Client: The target is L-amino acid N-acyltransferase YncA from Hyphomicrobiales, perhaps just one domain of it. The binder is an 86-residue minibinder.
Target sequence: MTALAVDFRFARASDAADLADVYAEAWREAYSGIIPSVTLQRMIAGRGAPWWRQAMKHRNVVVVEASGKVVGYATFSAARTAVQVPTAEIHELYLHPLYQGIGIGGRFFAALLKTLGARGFRRTVLRALADNDRARDFYTRRGGAVFARSDDPLGPVRLPCLWFQFPL
Starting binder: MNKYFVSIIKYLKEEYEYLVELASYQDLASIKFWLEQALKRVKDEKERKFLEDIKKAVEEYLETGLEEAKKDFQKMMERVKNYDLS

Predicted starting complex, target first:
Amino acid sequence: MTALAVDFRFARASDAADLADVYAEAWREAYSGIIPSVTLQRMIAGRGAPWWRQAMKHRNVVVVEASGKVVGYATFSAARTAVQVPTAEIHELYLHPLYQGIGIGGRFFAALLKTLGARGFRRTVLRALADNDRARDFYTRRGGAVFARSDDPLGPVRLPCLWFQFPL
Amino acid sequence: MNKYFVSIIKYLKEEYEYLVELASYQDLASIKFWLEQALKRVKDEKERKFLEDIKKAVEEYLETGLEEAKKDFQKMMERVKNYDLS
């Protein structure tokens, strides 16, 4: 069998529709049953292709392709307070559900960390839902260490989150 | 001025246009977290009050999603944009 070709690159404006689709599918899979359905539908609708085209002007958006198809994305920036060492924050990291569990996520994350290190960051941070065991295991296996907790309001619910840090 | 205060105000000033036009719950939740981290380190009462005002506007918008809370958040970001760090 031929191995799946996997490529990493910065997003282009032409990716906006694909980004909206990956966002929608990944978020339905990750948040169904965790936040109210109407809230989830509103969040998905709020990030259509026009939103992604505008967001790319202000945020670093990277994509992962499998055989030429955009199957995942990540967003990052310099952390909002980075007093001690140059720190990046990964705001989002998602794969389309059909491409999870086959090794793409680990390869994408490794490439993202190399990109951040090449940009001069010495540390990156990200947050994950405290109740998402799969994400917590993913980050822990890859050297993430919990350094803080937060309680994130989202409409009528509050979501406990863990903050992970990674040396670069 | 406390360096944690300066750091977060500087980042919010730099991101002003994104925040008023495009901010989503993910951005607001992250800003809330970093404000809380700064508040653990800032002791000056004027600096703390300003950070707490920002945090309150962020929380009200996160929790309610109401247009009035959005307008209050945007007004607060304008105060941040105009804050003199020199």
How does the starting design sit?

Consultant: Its first two helices carry most of the interface. Along helix 1, binder S7 and I8 meet target T81, E15 pairs with target R59, and L22 rests on target W51 and Q54. On helix 2, Y25 sits among target W27, M43 and L154, S30 and W34 reach target E89, and F33 covers target F147, A148 and W163. Helix 3 adds L62 and E63 beside target P153. All of this is computed: the complexes are predicted structures, and each binding verdict comes from how the modelled interface is rated, not from an experiment.

Client: First step: I8E with E17R. Binder I8 packs against target T81, while E17 only grazes target H58. Is the predicted result a gain or a loss for binding?

Consultant: Seemingly neither; the prediction is a wash, and the incumbent stays. E8 forms a salt bridge with target R80, but binder D27 loses its own bridge to that arginine. One charge pair probably replaces another. R17 still only grazes H58.

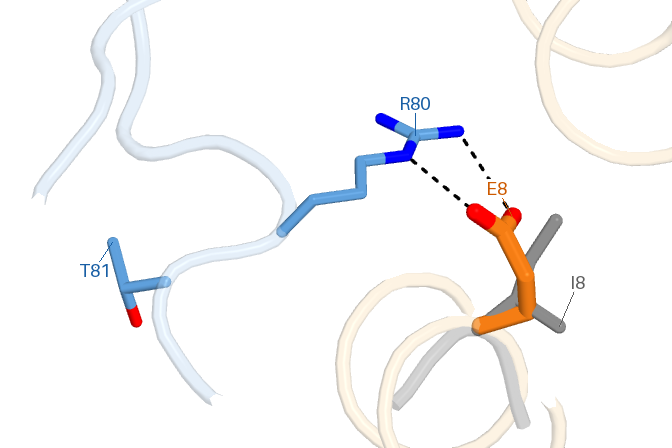
I8E on the binder, with target R80 and T81. Here and below, any dashes link polar atoms that lie close in one sampled model; only those that persist from model to model count as bonds in the text.

Client: Next step: L22M with F33D. L22 packs on target W51 and Q54 and has a backbone hydrogen bond to W51; F33 covers target F147, A148 and W163. Do we lose predicted affinity?

Consultant: Yes, modelled affinity falls heavily, so the incumbent stays. The complex has no dependable predicted placement, so new contacts can't be read. A likely contributor is the charge of D33, which suits a greasy, aromatic patch poorly.

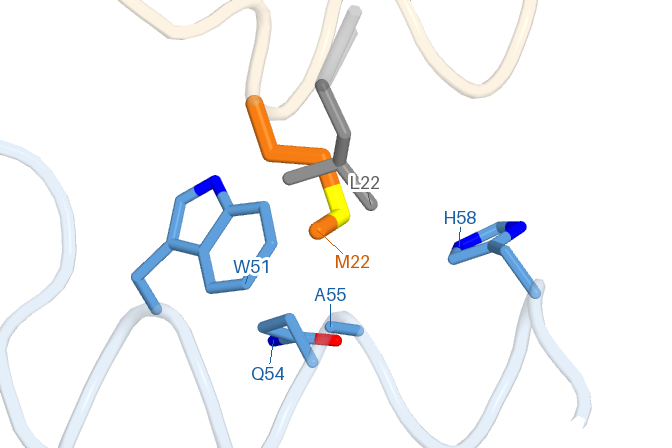
L22M on the binder, with target W51, Q54, A55 and H58.

Client: Now S30D with L62V. S30 hydrogen-bonds to target R80 and E89; L62 packs on target P153 and shares a backbone-to-backbone hydrogen bond with G155. Is that an upgrade?

Consultant: No, a predicted downgrade, and a large one; the incumbent stays. D30 gains a salt bridge with target R127 but sits close to E89, and two negative charges there probably repel. V62 still touches P153 but loses the bond to G155.

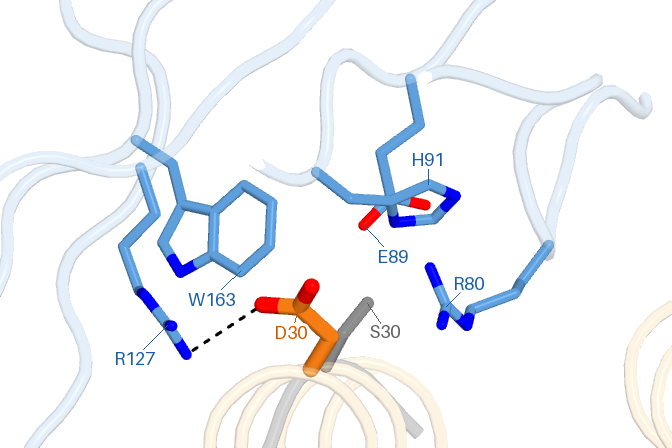
S30D on the binder, with target R80, E89, H91, R127 and W163.

Client: The next step is a triple: I31K, K32M and F33L. I31 packs on target R80, K32 on target P153, and F33 on target F147, A148 and W163. In short, what is the expected effect?

Consultant: Expected to diminish binding, plainly; the incumbent stays. K31 lies near target R59, a like charge, M32 finds no steady partner, and L33 keeps F147 and W163 but not A148. The likely cost is lost packing plus that repulsion, though the shares can't be separated.

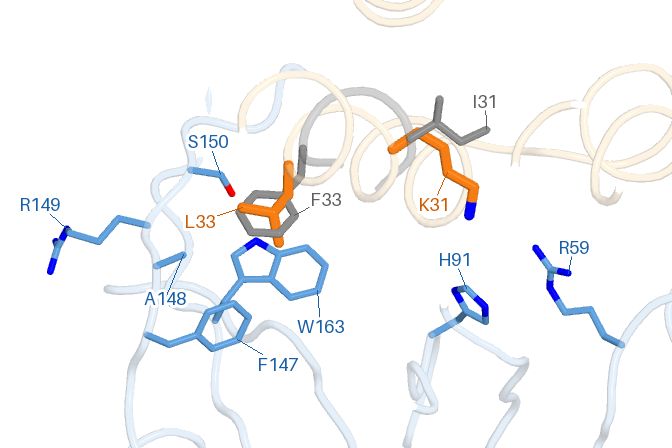
I31K and F33L on the binder, with target R59, H91, F147, A148, R149, S150 and W163.

Client: Then A29R with F33M. A29 packs on target D152, and F33 is in its usual aromatic spot. Does this variant lose predicted affinity?

Consultant: Yes, a large loss is predicted, and the incumbent stays. Again the modelled complex has no trustworthy placement, so there are no new contacts to cite. Arginine is far bulkier than alanine and may simply not fit, but F33M changes at the same time.

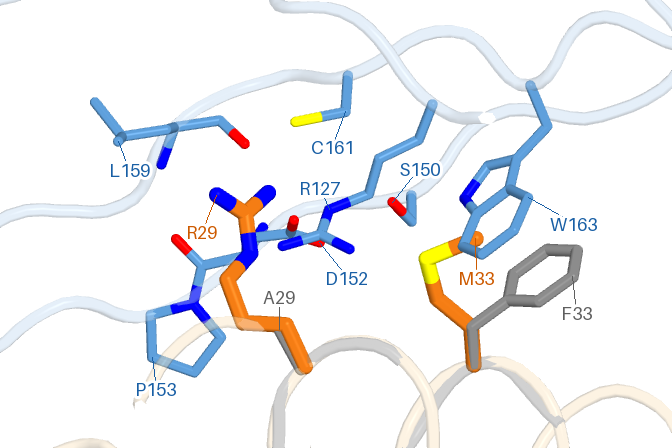
A29R and F33M laid onto the earlier design's pose, with target R127, S150, D152, P153, L159, C161 and W163.

Client: Next, E15L with Y25H. E15 has a salt bridge with target R59; Y25 packs on target W27, M43 and L154. Predicted gain or loss?

Consultant: Seemingly a loss, by a plain margin in the predictions; the incumbent stays. L15 hardly reaches R59 and cannot pair with its charge, while H25 keeps only L154. Losing both the charge pair and the aromatic packing probably hurts.

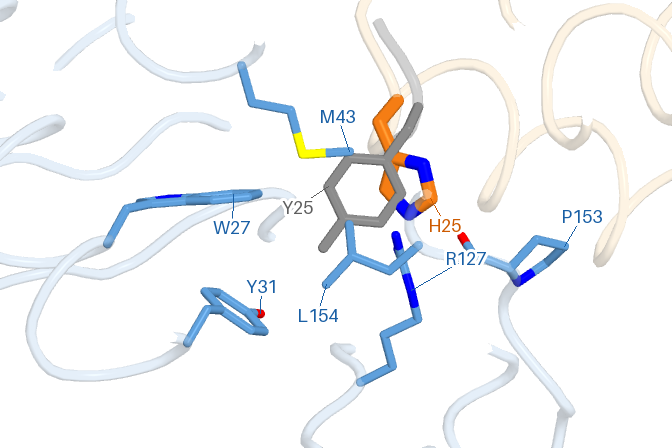
Y25H on the binder, with target W27, Y31, M43, R127, P153 and L154.

Client: The same position again: Y25T, with S7E. S7 packs on target T81 and its side chain hydrogen-bonds to the backbone of A82. If we make both replacements, does predicted affinity drop?

Consultant: No, predicted affinity is kept, roughly level, so the incumbent stays. E7 moves to target V83, and T25 only brushes M43, P153 and L154. The contacts don't explain why so much lost packing costs so little.

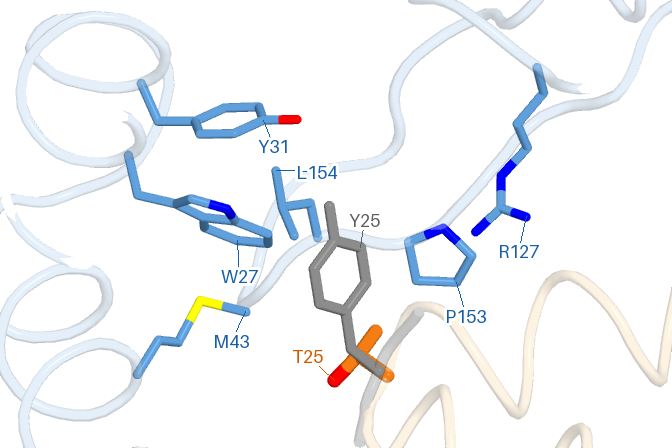
Y25T on the binder, with target W27, Y31, M43, R127, P153 and L154.

Client: Another triple: Y18E, L22E and S30Y. Y18 packs on target H58 and R59, L22 on W51 and Q54, and S30 hydrogen-bonds to R80 and E89. Is it an upgrade?

Consultant: No, a steep predicted downgrade; the incumbent stays. No reliable pose emerges, so new contacts can't be read. Putting a charge at L22, against target W51, is a plausible part of the problem, but the three replacements can't be told apart.

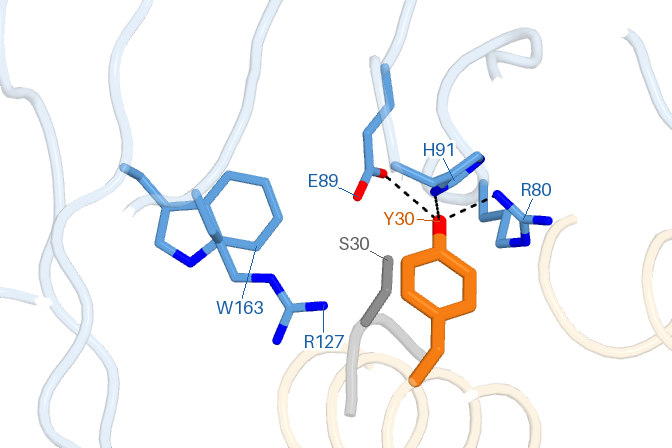
S30Y on the binder, with target R80, E89, H91, R127 and W163.

Client: Next step: E14D with Q26H. E14 has no steady target contact; Q26 packs on target W27 and hydrogen-bonds to R47. What is the expected effect on binding?

Consultant: Expected to enhance binding, plainly, so this pair becomes the incumbent. H26 keeps W27, adds packing on target E92, and hydrogen-bonds to Y94 and R127. D14 still touches nothing steadily. The ring of histidine, both aromatic and polar, probably suits this mixed pocket, though the pair was judged together.

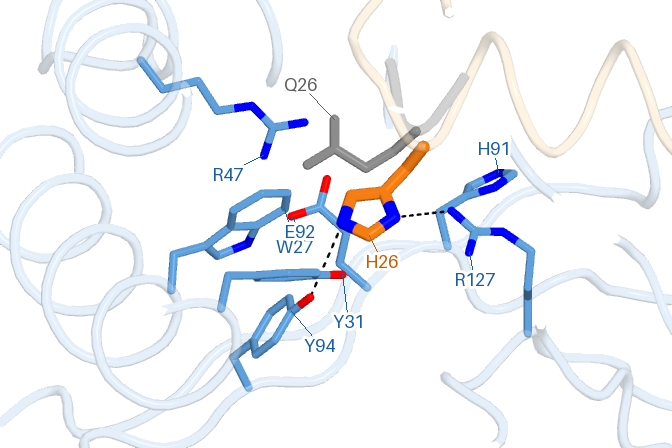
Q26H on the binder, with target W27, Y31, R47, H91, E92, Y94 and R127.

Client: On that incumbent, L22F with L62I. L22 still holds target W51 and Q54, and L62 still holds P153 and G155. Does the variant lose predicted affinity?

Consultant: Yes, affinity is predicted to drop plainly; the incumbent stays. F22 spreads over W51, Q54, A55 and H58 but loses its backbone hydrogen bond to W51, and I62 loses the one to G155. Those two lost bonds probably outweigh the added surface.

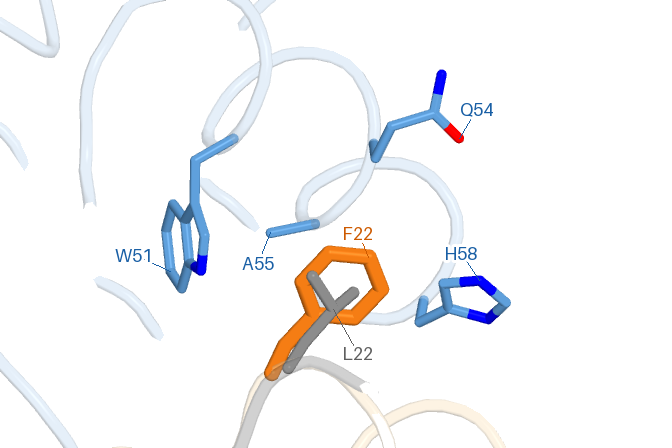
L22F on the binder, with target W51, Q54, A55 and H58.

Client: Now Y4Q with L62K. Y4 just skims target T81 and A82; L62 is as before. Gain or loss, by the predictions?

Consultant: Seemingly a loss, and a large one in the model; the incumbent stays. Q4 packs on target V83, but K62 scarcely meets P153 and the bond to G155 is gone. A charged lysine is probably a poor substitute for a greasy side chain against proline.

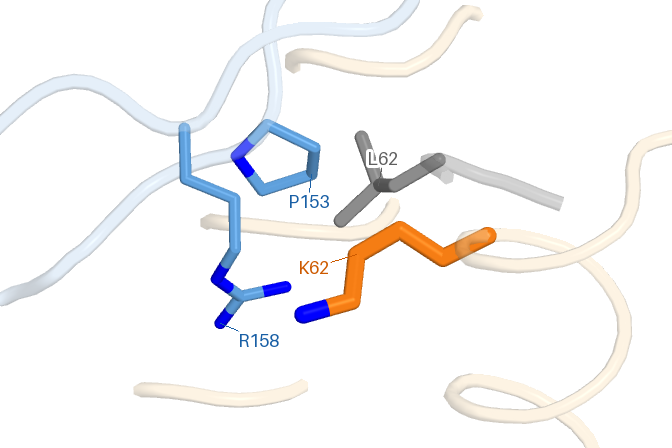
L62K on the binder, with target P153 and R158.

Client: Next, Y25W with L62M. Y25 now touches target W27, M43, R127 and L154; L62 packs on P153 and bonds to G155. Do we lose predicted affinity?

Consultant: No, we gain it, plainly, according to the model, and this is the new incumbent. W25 keeps all those contacts, adds target Y31 and L159, and its side chain hydrogen-bonds to the backbone of P153. M62 keeps both its contacts and adds D152. The larger aromatic ring probably fills the pocket better, with M62's share unknown.

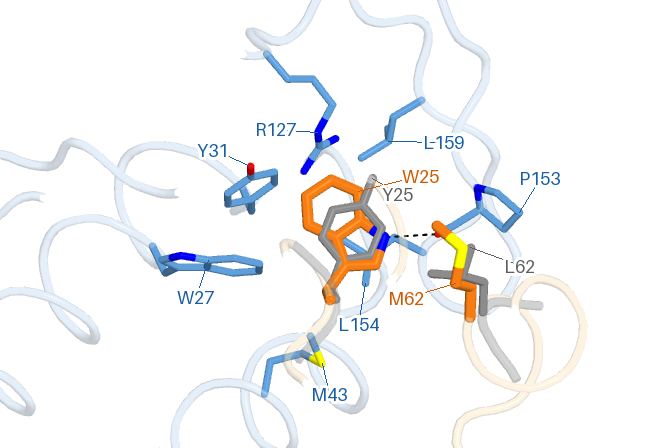
Y25W and L62M on the binder, with target W27, Y31, M43, R127, P153, L154 and L159.

Client: Then S7A, I54F and E63T. S7's side chain hydrogen-bonds to the backbone of target R80 and T81, I54 has no steady contact, and E63 packs on P153 and pairs with R158. Is this an upgrade?

Consultant: Yes, a plain predicted upgrade, and the new incumbent. A7 swaps its hydrogen bonds for packing on target T81 and A82, F54 still touches nothing steadily, and T63 only skims P153, G155 and P156. A small nonpolar residue may sit well by A82, but the contacts don't fully explain the gain.

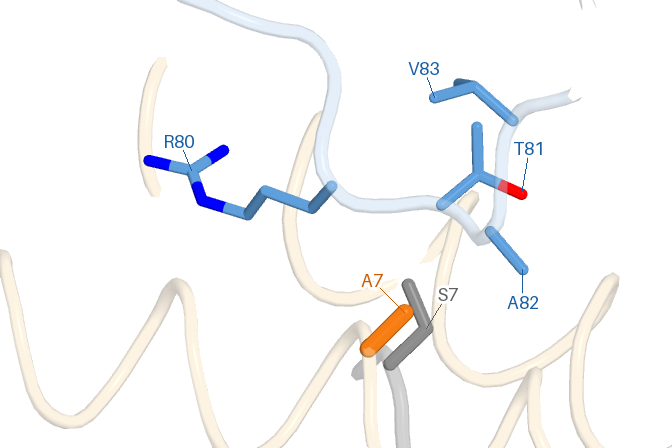
S7A on the binder, with target R80, T81, A82 and V83.

Client: Next: K3I, S30H and W34R. K3 packs on target A82, S30 hydrogen-bonds to R80 and E89, and W34 packs on A79, R80 and T81 with a hydrogen bond to E89. What is the expected effect?

Consultant: Expected to diminish binding, severely; the incumbent stays. I3 keeps A82. H30 packs on E89, H91 and W163 without the old hydrogen bonds. R34 pairs with E89 but gives up packing on R80 and T81. The new charge pair probably doesn't repay the lost aromatic surface.

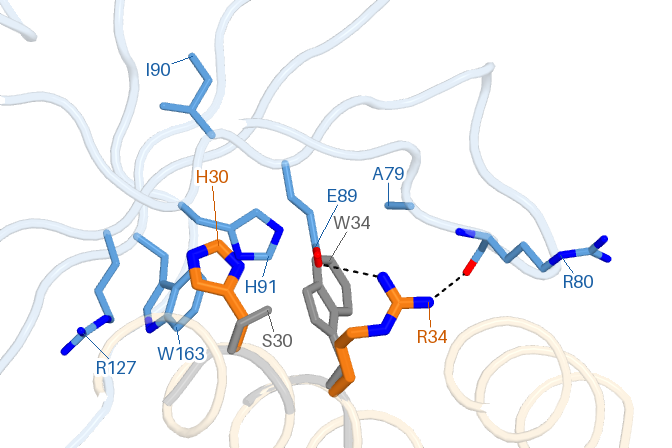
S30H and W34R on the binder, with target A79, R80, E89, I90, H91, R127 and W163.

Client: And L22V, K32M and T63V? L22 is unchanged, T63 only skims its neighbors, and K32 now has a salt bridge with target D152, a side-chain hydrogen bond to the backbone of D151, and packing on P153. Does this variant lose predicted affinity?

Consultant: Yes, the predicted loss is large, and the incumbent stays. V22 keeps L22's contacts and V63 packs on P153, but M32 has no steady partner. Losing the lysine's charge beside D152 is the likeliest cause.

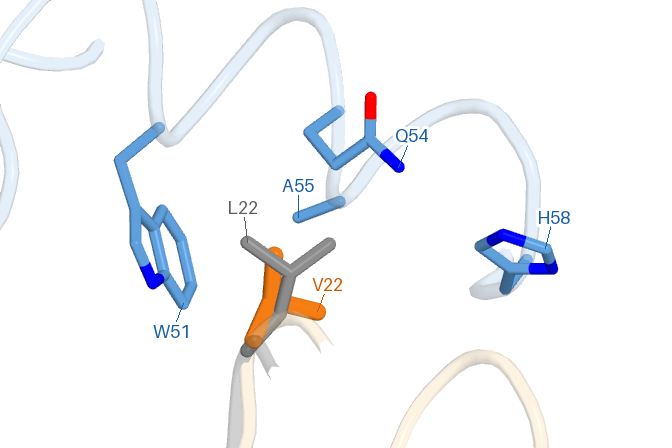
L22V on the binder, with target W51, Q54, A55 and H58.

Client: Which design stands at the end?

Consultant: The incumbent from the S7A, I54F and E63T step, which also carries E14D, Q26H, Y25W and L62M. It is predicted to be far better than the start; whether it really binds is unknown.
Best design: MNKYFVAIIKYLKDEYEYLVELASWHDLASIKFWLEQALKRVKDEKERKFLEDFKKAVEEYMTTGLEEAKKDFQKMMERVKNYDLS

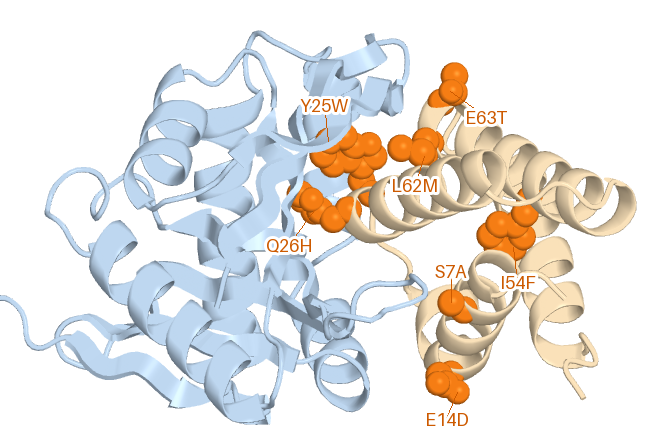
The whole final complex, target pale blue and binder pale orange, with the side chains that differ from the start as orange spheres.

Client: So what does this target want from a binder?

Consultant: The predictions favor a broad aromatic at position 25, among target W27, M43 and L154: tryptophan came with a gain, histidine with a loss, though threonine came out level. Position 26 favors histidine, which can both stack and hydrogen-bond near Y94 and R127. Keep phenylalanine at 33 against F147 and W163, since every variant with aspartate, leucine or methionine there fell, and keep tryptophan at 34. Leucine at 22 is the safest choice beside W51; methionine, glutamate, phenylalanine and valine all came with losses. Position 62 wants a flexible greasy side chain on P153 that keeps the bond to G155: leucine or methionine, not valine, isoleucine or lysine. Serine at 30 serves R80 and E89, and each replacement there came with a large loss. Lysine at 32 suits D152, and an acid at 15 suits R59. Avoid charge in the greasy patches, positive charge near R59, and bulk at 29. Most of these replacements were judged in company, so treat each as a leaning, not a proven rule.